An aspartate in a loop of the target, a DNA-binding protein from Sulfolobales, sits where CDR1 and CDR3 of this nanobody meet, offering them both its charged side chain and its backbone. All structures and outcomes described here are computed predictions, and none has been tested by experiment.

Target sequence: MSKDEKEEEKKVDVKSLVNIIPPASSLKKSKAPPKEKRVKMKKRPDVDQGIILISSKLATELGISDEAEVSVKGKRAKFKVIIQDGLPDTEIYGNDADMIKLGLEDNSTVSVRASK

Starting nanobody sequence: EVQLVESGGGVVQPGGSLRLSCAASGFTFSSYTMYWYRQAAGIERELIASISSRGSTKYVDSVKGRFTISRDNSENTMYLQMNSLRAEDTGLYYCAKLLIRNLDLPLPRPNYLKWGQGTLVTVSS

In silico complex, binder last:
Amino acid sequence: MSKDEKEEEKKVDVKSLVNIIPPASSLKKSKAPPKEKRVKMKKRPDVDQGIILISSKLATELGISDEAEVSVKGKRAKFKVIIQDGLPDTEIYGNDADMIKLGLEDNSTVSVRASK
Amino acid sequence: EVQLVESGGGVVQPGGSLRLSCAASGFTFSSYTMYWYRQAAGIERELIASISSRGSTKYVDSVKGRFTISRDNSENTMYLQMNSLRAEDTGLYYCAKLLIRNLDLPLPRPNYLKWGQGTLVTVSS
Repeated sequence: MSKDEKEEEKKVDVKSLVNIIPPASSLKKSKAPPKEKRVKMKKRPDVDQGIILISSKLATELGISDEAEVSVKGKRAKFKVIIQDGLPDTEIYGNDADMIKLGLEDNSTVSVRASK
Repeated sequence: EVQLVESGGGVVQPGGSLRLSCAASGFTFSSYTMYWYRQAAGIERELIASISSRGSTKYVDSVKGRFTISRDNSENTMYLQMNSLRAEDTGLYYCAKLLIRNLDLPLPRPNYLKWGQGTLVTVSS
């Protein structure tokens, strides 16, 4: 269930999203996998569900433009990305409900990489 | 569930007027920058106006003086008053919501937005 599973809009949030996504290395015919980085994920109440806020420096370092994948302890989730200057490049910011779904407390360490 | 429902589209002659509405639900409407976009056939969606949570407005040059964006936070509704309509104003008009609250962002990337389904405006004789 890698990149998309077509119909997921209203309620298809949980089962598909909590399944382990196979590593991109199973497609090893072509390119190196996306760079990833361990960062702190922090709560921001002004960030809507389904998105994360990242610095422009971090986005450039990881080749992220529109979407990123966050992984922790065998869980993975994809997020739309809003890029903002002036944020630390060692942190990303998300909605509390999304962090709860990933089993995260504020300031937990996660891995982030470009989703595409 | 966040919903944005546009209405008020229709067929109008050049020089006429229409008022579009965007009924919003599922979020604290007053806290978000809101937008009108339009899409003519064969062209990508075009931002035409924005209104911040504090009521500050911006317009693209092609609609300045003819279109007015407004919001009524007590009714959770945004409006677009369109006057002096021209054939090139024909298209599908979309309401859009910024995905981060309390941010005044008059020129968003499309990826930062939640979209409505659109309402069709046809300007023809």

Numbering runs sequentially along each chain and follows no antibody scheme. The aspartate is target D48, met by binder Y32 in CDR1 and by binder K97 and L99 in CDR3. Nearby, the target presents the acidic loop residues D46 and D66 and the hydrophobic strand residues I51, L53 and I82. All replacements are in the binder, and all lie in CDR3 except those at position 32. Each mutant is made from the current lead and compared with it, beginning with the starting design.

The first mutant combines I100->S and N111->D. I100 rests against target D46, L53 and I82, while N111 hydrogen bonds to the backbone of target D66 and V81. If both are introduced, the predicted verdict for binding is impairment. No reliable bound arrangement emerges. Serine may cover the hydrophobic patch poorly, and aspartate may be repelled by target D66, but the two effects cannot be separated.

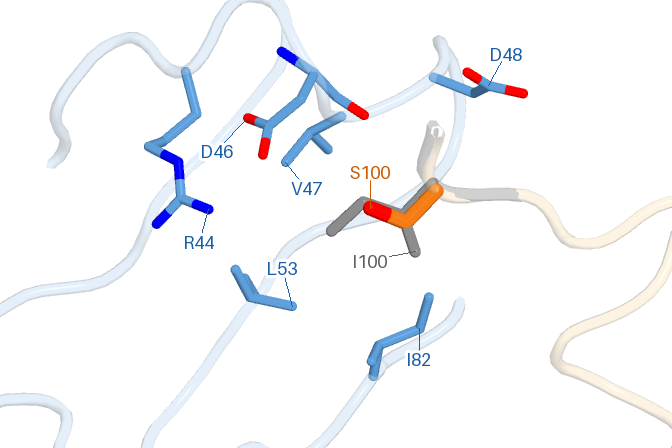
I100->S laid onto the earlier design's pose, with the old side chain gray, the new one orange, and target residues including D46, L53 and I82 blue. Only one of the repeated predictions is pictured each time, with dashes for its possible hydrogen bonds; only those that persist from model to model count as bonds in the text.

R101->Y replaces an arginine that lies against target D46 and pairs with it backbone to backbone. Evaluated on its own, this replacement is predicted to hurt binding. The nanobody's placement becomes uncertain. Tyrosine could make the same backbone bond, so the loss probably comes from the side chain, perhaps from removing a positive charge beside an acidic loop.

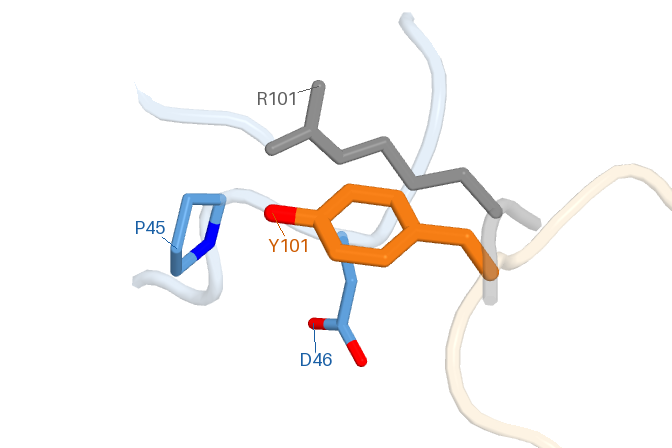
R101->Y beside target P45 and D46.

The next mutant pairs R101->N with Y112->V. R101 contacts target D46, and Y112 leans on target I82 while hydrogen bonding to the backbone of I83. In this variant, modelled recognition of the target is far poorer than in the current lead. Its contacts cannot be assigned. Valine lacks tyrosine's reach and hydroxyl, which plausibly compounds the loss of the arginine.

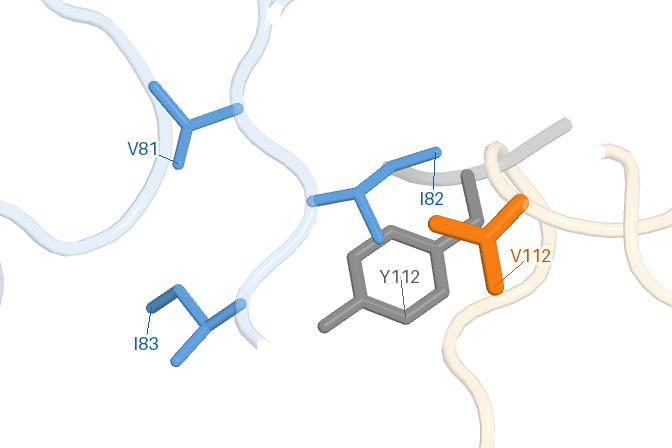
Y112->V with target V81, I82 and I83.

I100->R and N111->R put arginines in place of the isoleucine on target L53 and I82 and the asparagine beside target D66. With both introduced, the expected verdict is severe impairment of binding, and no dependable pose remains. Extra positive charge is evidently not enough at this acidic site. Burying it among hydrophobic residues may be costly, as may added bulk at position 111.

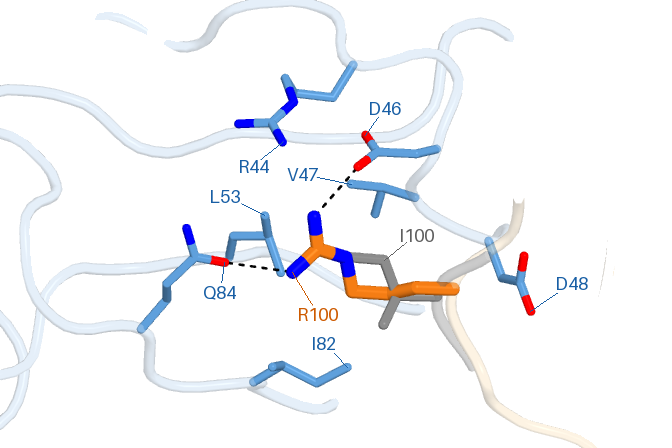
I100->R among target residues including D46, V47, L53 and I82.

N111->S shortens the residue that touches target D66 and bonds to the backbone of D66 and V81. This replacement is predicted to neither help nor hurt binding. Serine gives up the bond to target V81 but still touches and hydrogen bonds to D66, which suggests that a small polar group suffices here. The starting design remains the current lead.

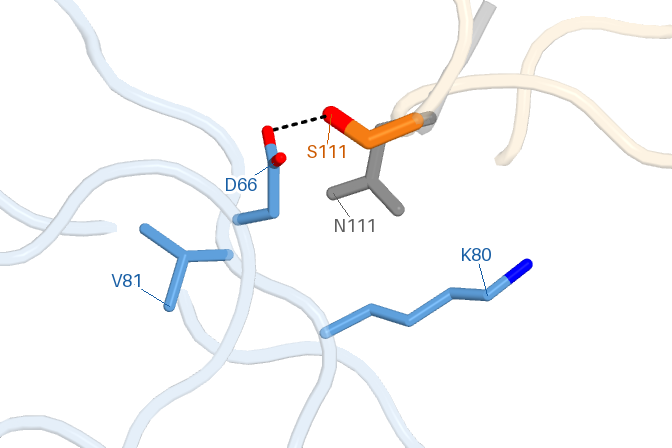
N111->S near target D66, K80 and V81.

K97->S comes together with L103->T. K97 forms a salt bridge with target D48, whereas L103 only grazes target Q84. In this mutant, predicted recognition is poorer than in the current lead. The complex is too uncertain to show new contacts. Losing the charge pair is a likely cause, although threonine may contribute.

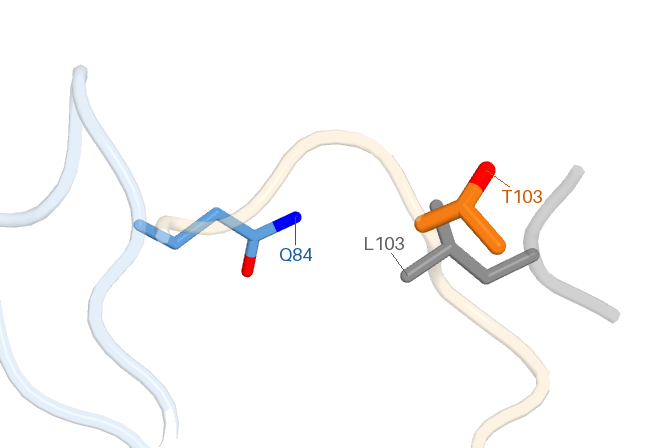
L103->T laid onto the earlier design's pose, next to target Q84.

Y32->W and N111->Y enlarge two interface residues. Y32 lies against target D48 and hydrogen bonds to it, and N111 bonds to the target backbone at D66 and V81. If the pair is introduced, the computed verdict is impaired binding. No trustworthy placement results. Tryptophan lacks the hydroxyl that suits a carboxylate partner, and a ring at position 111 may crowd target D66.

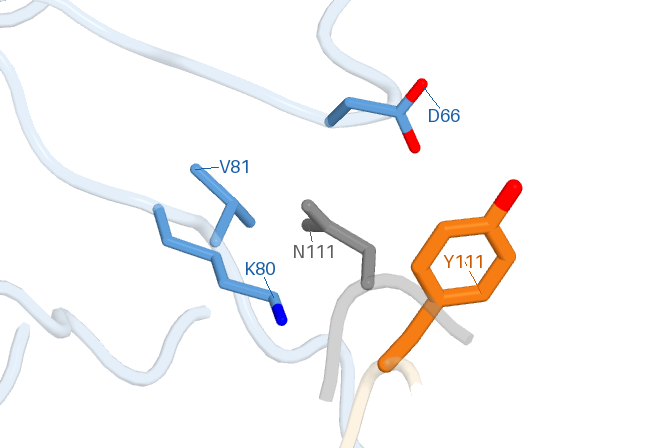
N111->Y with target D66, K80 and V81.

Another mutant carries Y32->H and L98->S. Both old residues adjoin target D48, Y32 through its hydrogen bond and L98 through only a glancing contact. Together the replacements are predicted to hurt binding greatly. The bound arrangement is unresolved. Histidine may be too short to reach the aspartate, and the leucine may help shape CDR3, but neither idea is tested separately.

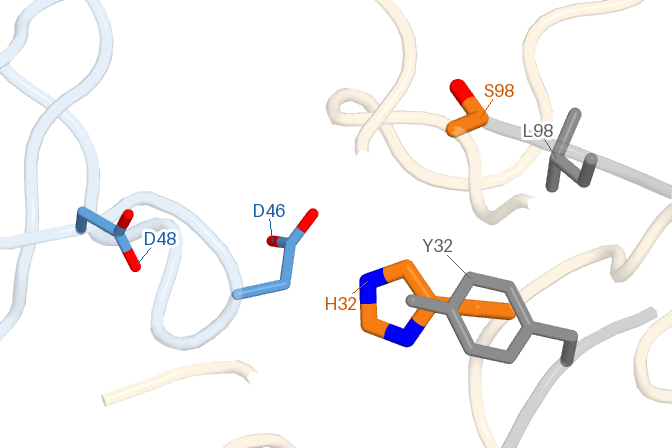
Y32->H and L98->S near target D46 and D48.

L103->Q puts an amide in place of the leucine that brushes target Q84. In this variant, predicted recognition is greatly improved over the current lead. Q103 hydrogen bonds to target Q84. Glutamine can both donate and accept hydrogen bonds, so it probably suits this polar neighbour better than a leucine with little to pack against. The threonine tried earlier is also polar, but it is shorter and came with the loss of K97. This mutant becomes the current lead, and Q103 is carried forward.

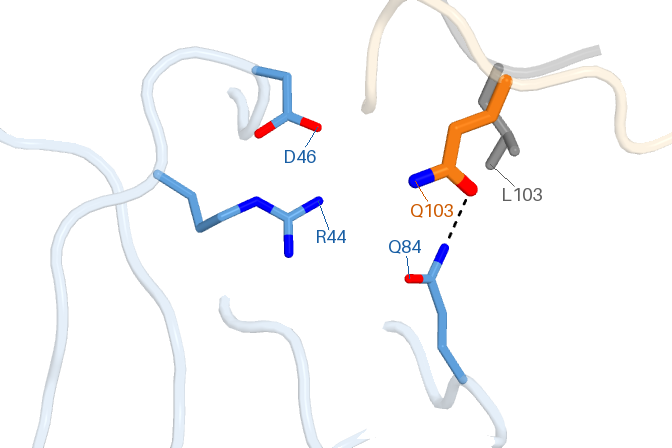
L103->Q with target R44, D46 and Q84.

L99->N is combined with R101->N. L99 pairs with the backbone of target D48 and touches I51. In the current lead, R101 bonds to the backbone of target P45 as well as D46. With both asparagines introduced, the predicted verdict is a large impairment of binding. No clear pose is found. Changing the residues on both sides of binder I100 may unsettle the stretch that pairs with the target loop, though losing the arginine could explain much of the effect.

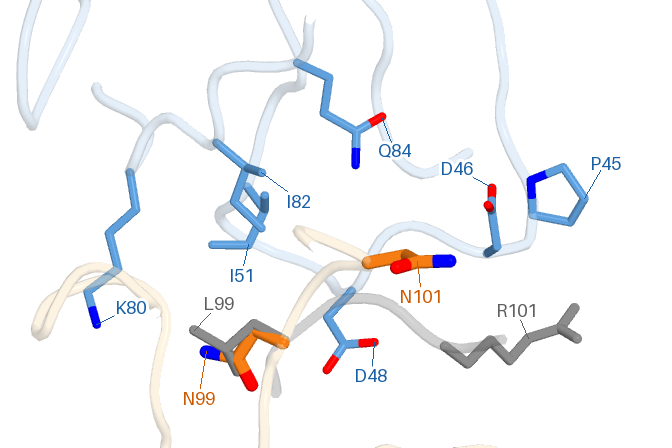
L99->N and R101->N laid onto the earlier design's pose, near target P45, D46, D48 and I51.

R101->D reverses the charge of the residue lying along target P45 and D46. The replacement is expected to hurt binding badly. New contacts cannot be read with confidence, but repulsion from target D46 is a reasonable inference. A preference for a long, positive side chain would also fit the tyrosine and asparagine mutants at this position.

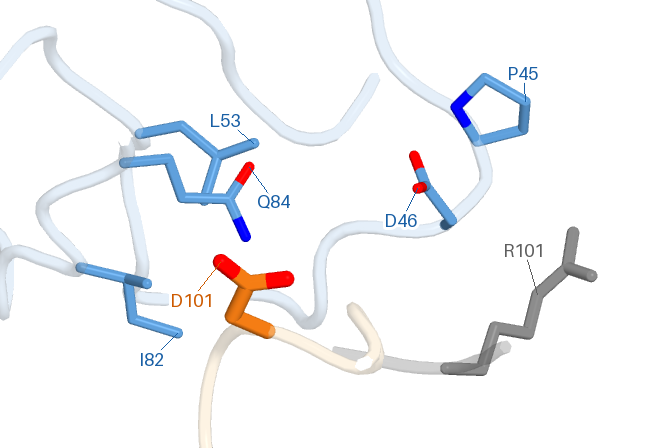
R101->D laid onto the earlier design's pose, with target residues including P45 and D46.

K97->Y and Q103->R change the lysine that pairs with target D48 and the glutamine that bonds to target Q84. In this mutant, computed recognition is much poorer than in the current lead. The nanobody has no well-defined position. Tyrosine cannot make the salt bridge, and arginine may fit less well beside target Q84, so either replacement or both could be responsible.

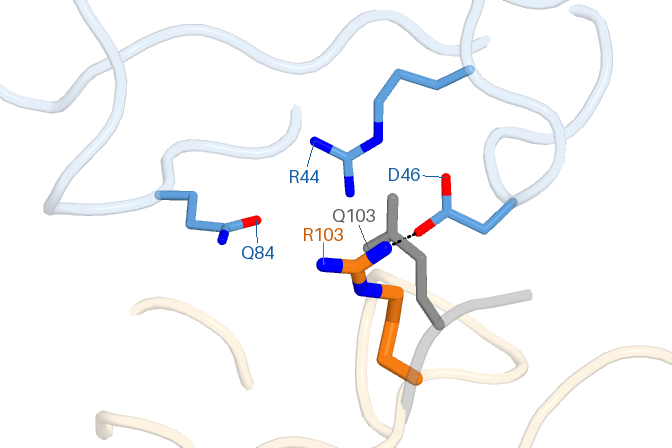
Q103->R beside target R44, D46 and Q84.

L113->F places an aromatic ring where leucine makes only marginal contact with target K80. If it is introduced, the predicted verdict for binding is impairment. Phenylalanine makes similarly faint contact with target K80, and binder Q103 gains a hydrogen bond to target D46. These contacts do not explain the decline.

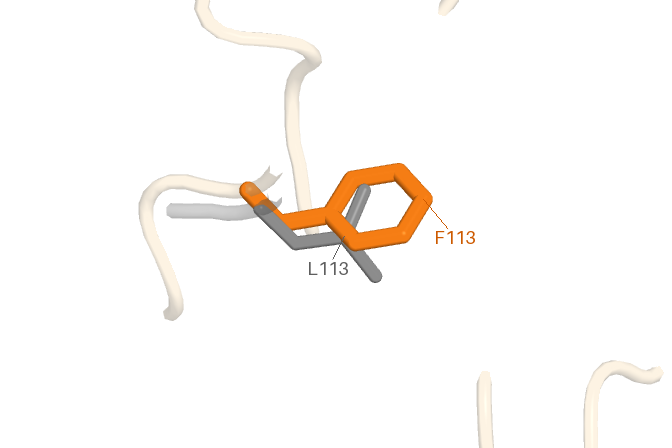
L113->F, with no target residue close enough to be drawn.

L99->Y is paired with N111->S. L99 has its backbone bond to target D48 and touches I51, while N111 now bonds to the backbone of target D66 and rests against K80. The combination is predicted to help binding. Y99 keeps the backbone bond and spreads over target D48, I51 and K80. S111 touches and hydrogen bonds to target D66, and binder I100 loses a contact with target V47. Serine alone was neutral in the starting design, which hints that tyrosine contributes, but the background differs and the gain belongs to the pair. Both replacements enter the current lead.

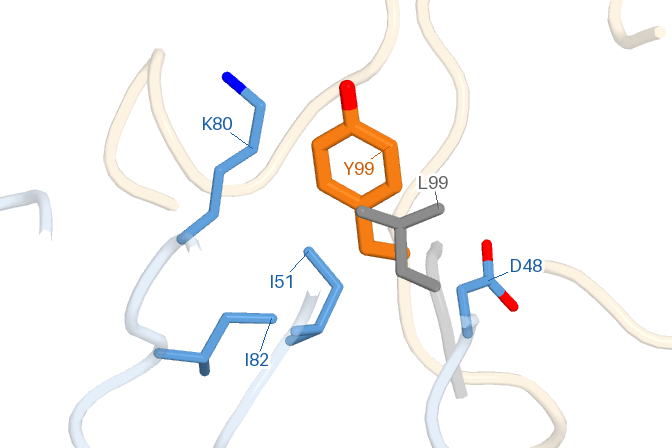
L99->Y with target D48, I51, K80 and I82.

Y32->N exchanges the CDR1 tyrosine, which touches and hydrogen bonds to target D48, for a small amide. In this variant, predicted recognition falls far below that of the current lead. No reliable complex is obtained. Together with the tryptophan and histidine mutants, this suggests that hydrogen bonding ability alone is insufficient and that tyrosine's reach and shape matter.

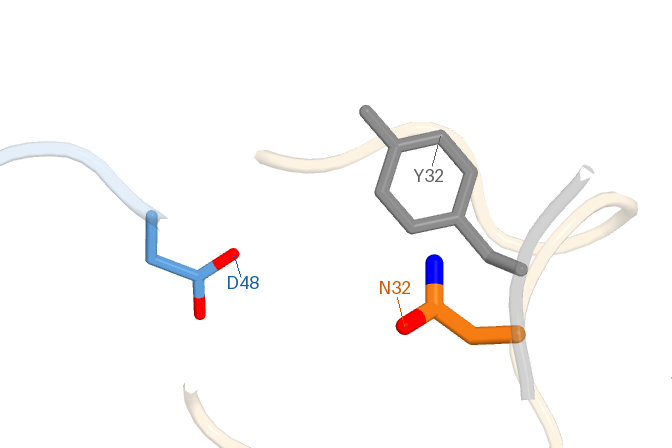
Y32->N next to target D48.

Y99->G and L107->K remove the ring lying across target D48, I51 and K80 and add a charge at a position with no consistent target contact. If both are introduced, the predicted verdict for binding is improvement. The pose shifts, with G99 keeping the backbone bond to target D48 and K107 making no lasting contact. Binder I100 regains target V47, Y112 reaches target V81, and Y32 keeps its hydrogen bond to target D48 but no longer packs against it. Glycine may let the loop settle differently, and lysine may suit an exposed position better than leucine, but neither is isolated. This mutant becomes the current lead.

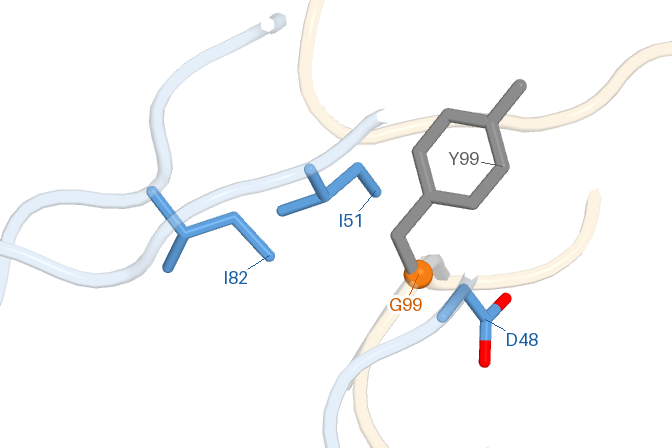
Y99->G, with the old binder laid onto the new pose, near target D48, I51 and I82.

That mutant is the best design overall. It differs from the start by L99->G, L103->Q, L107->K and N111->S, and it is predicted to bind far better. Its interface is modelled with confidence and also includes a salt bridge from binder R109 to target D66.

Final nanobody sequence: EVQLVESGGGVVQPGGSLRLSCAASGFTFSSYTMYWYRQAAGIERELIASISSRGSTKYVDSVKGRFTISRDNSENTMYLQMNSLRAEDTGLYYCAKLGIRNQDLPKPRPSYLKWGQGTLVTVSS

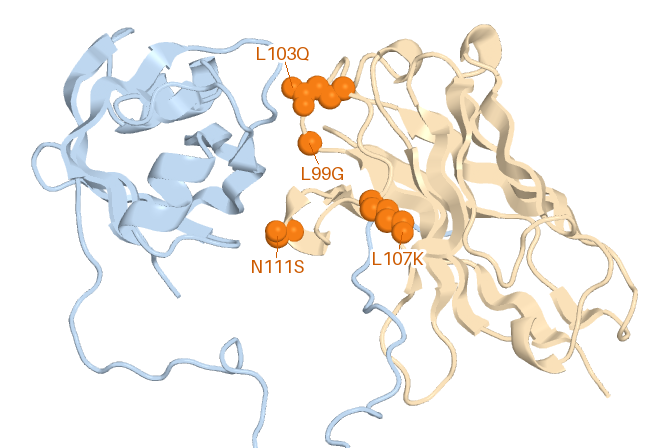
The whole final complex, with the target pale blue, the binder pale orange and the side chains that differ from the start as orange spheres.

The predictions favor a binder that meets the target's acidic loop with tyrosine at 32 and lysine at 97 for target D48, and with arginine at 101 along target D46. Binder position 99 supplies a backbone hydrogen bond and accommodates leucine, tyrosine or glycine. On the target's strands, the favored designs keep isoleucine at 100 against target L53 and I82, and tyrosine at 112 against target V81 to I83. The evidence for positions 97, 99, 100 and 112 comes only from paired replacements.

The clearest single predicted gain is glutamine at 103, which gives target Q84 a hydrogen bonding partner. At 111, the predictions favor a small, neutral polar residue, serine or asparagine, beside target D66. They argue against replacing binder Y32, removing or reversing the charge at 101, and putting phenylalanine at 113. Less directly, they also disfavor losing the lysine at 97, polar or charged residues at 100, bulky or charged ones at 111, and a short side chain at 112.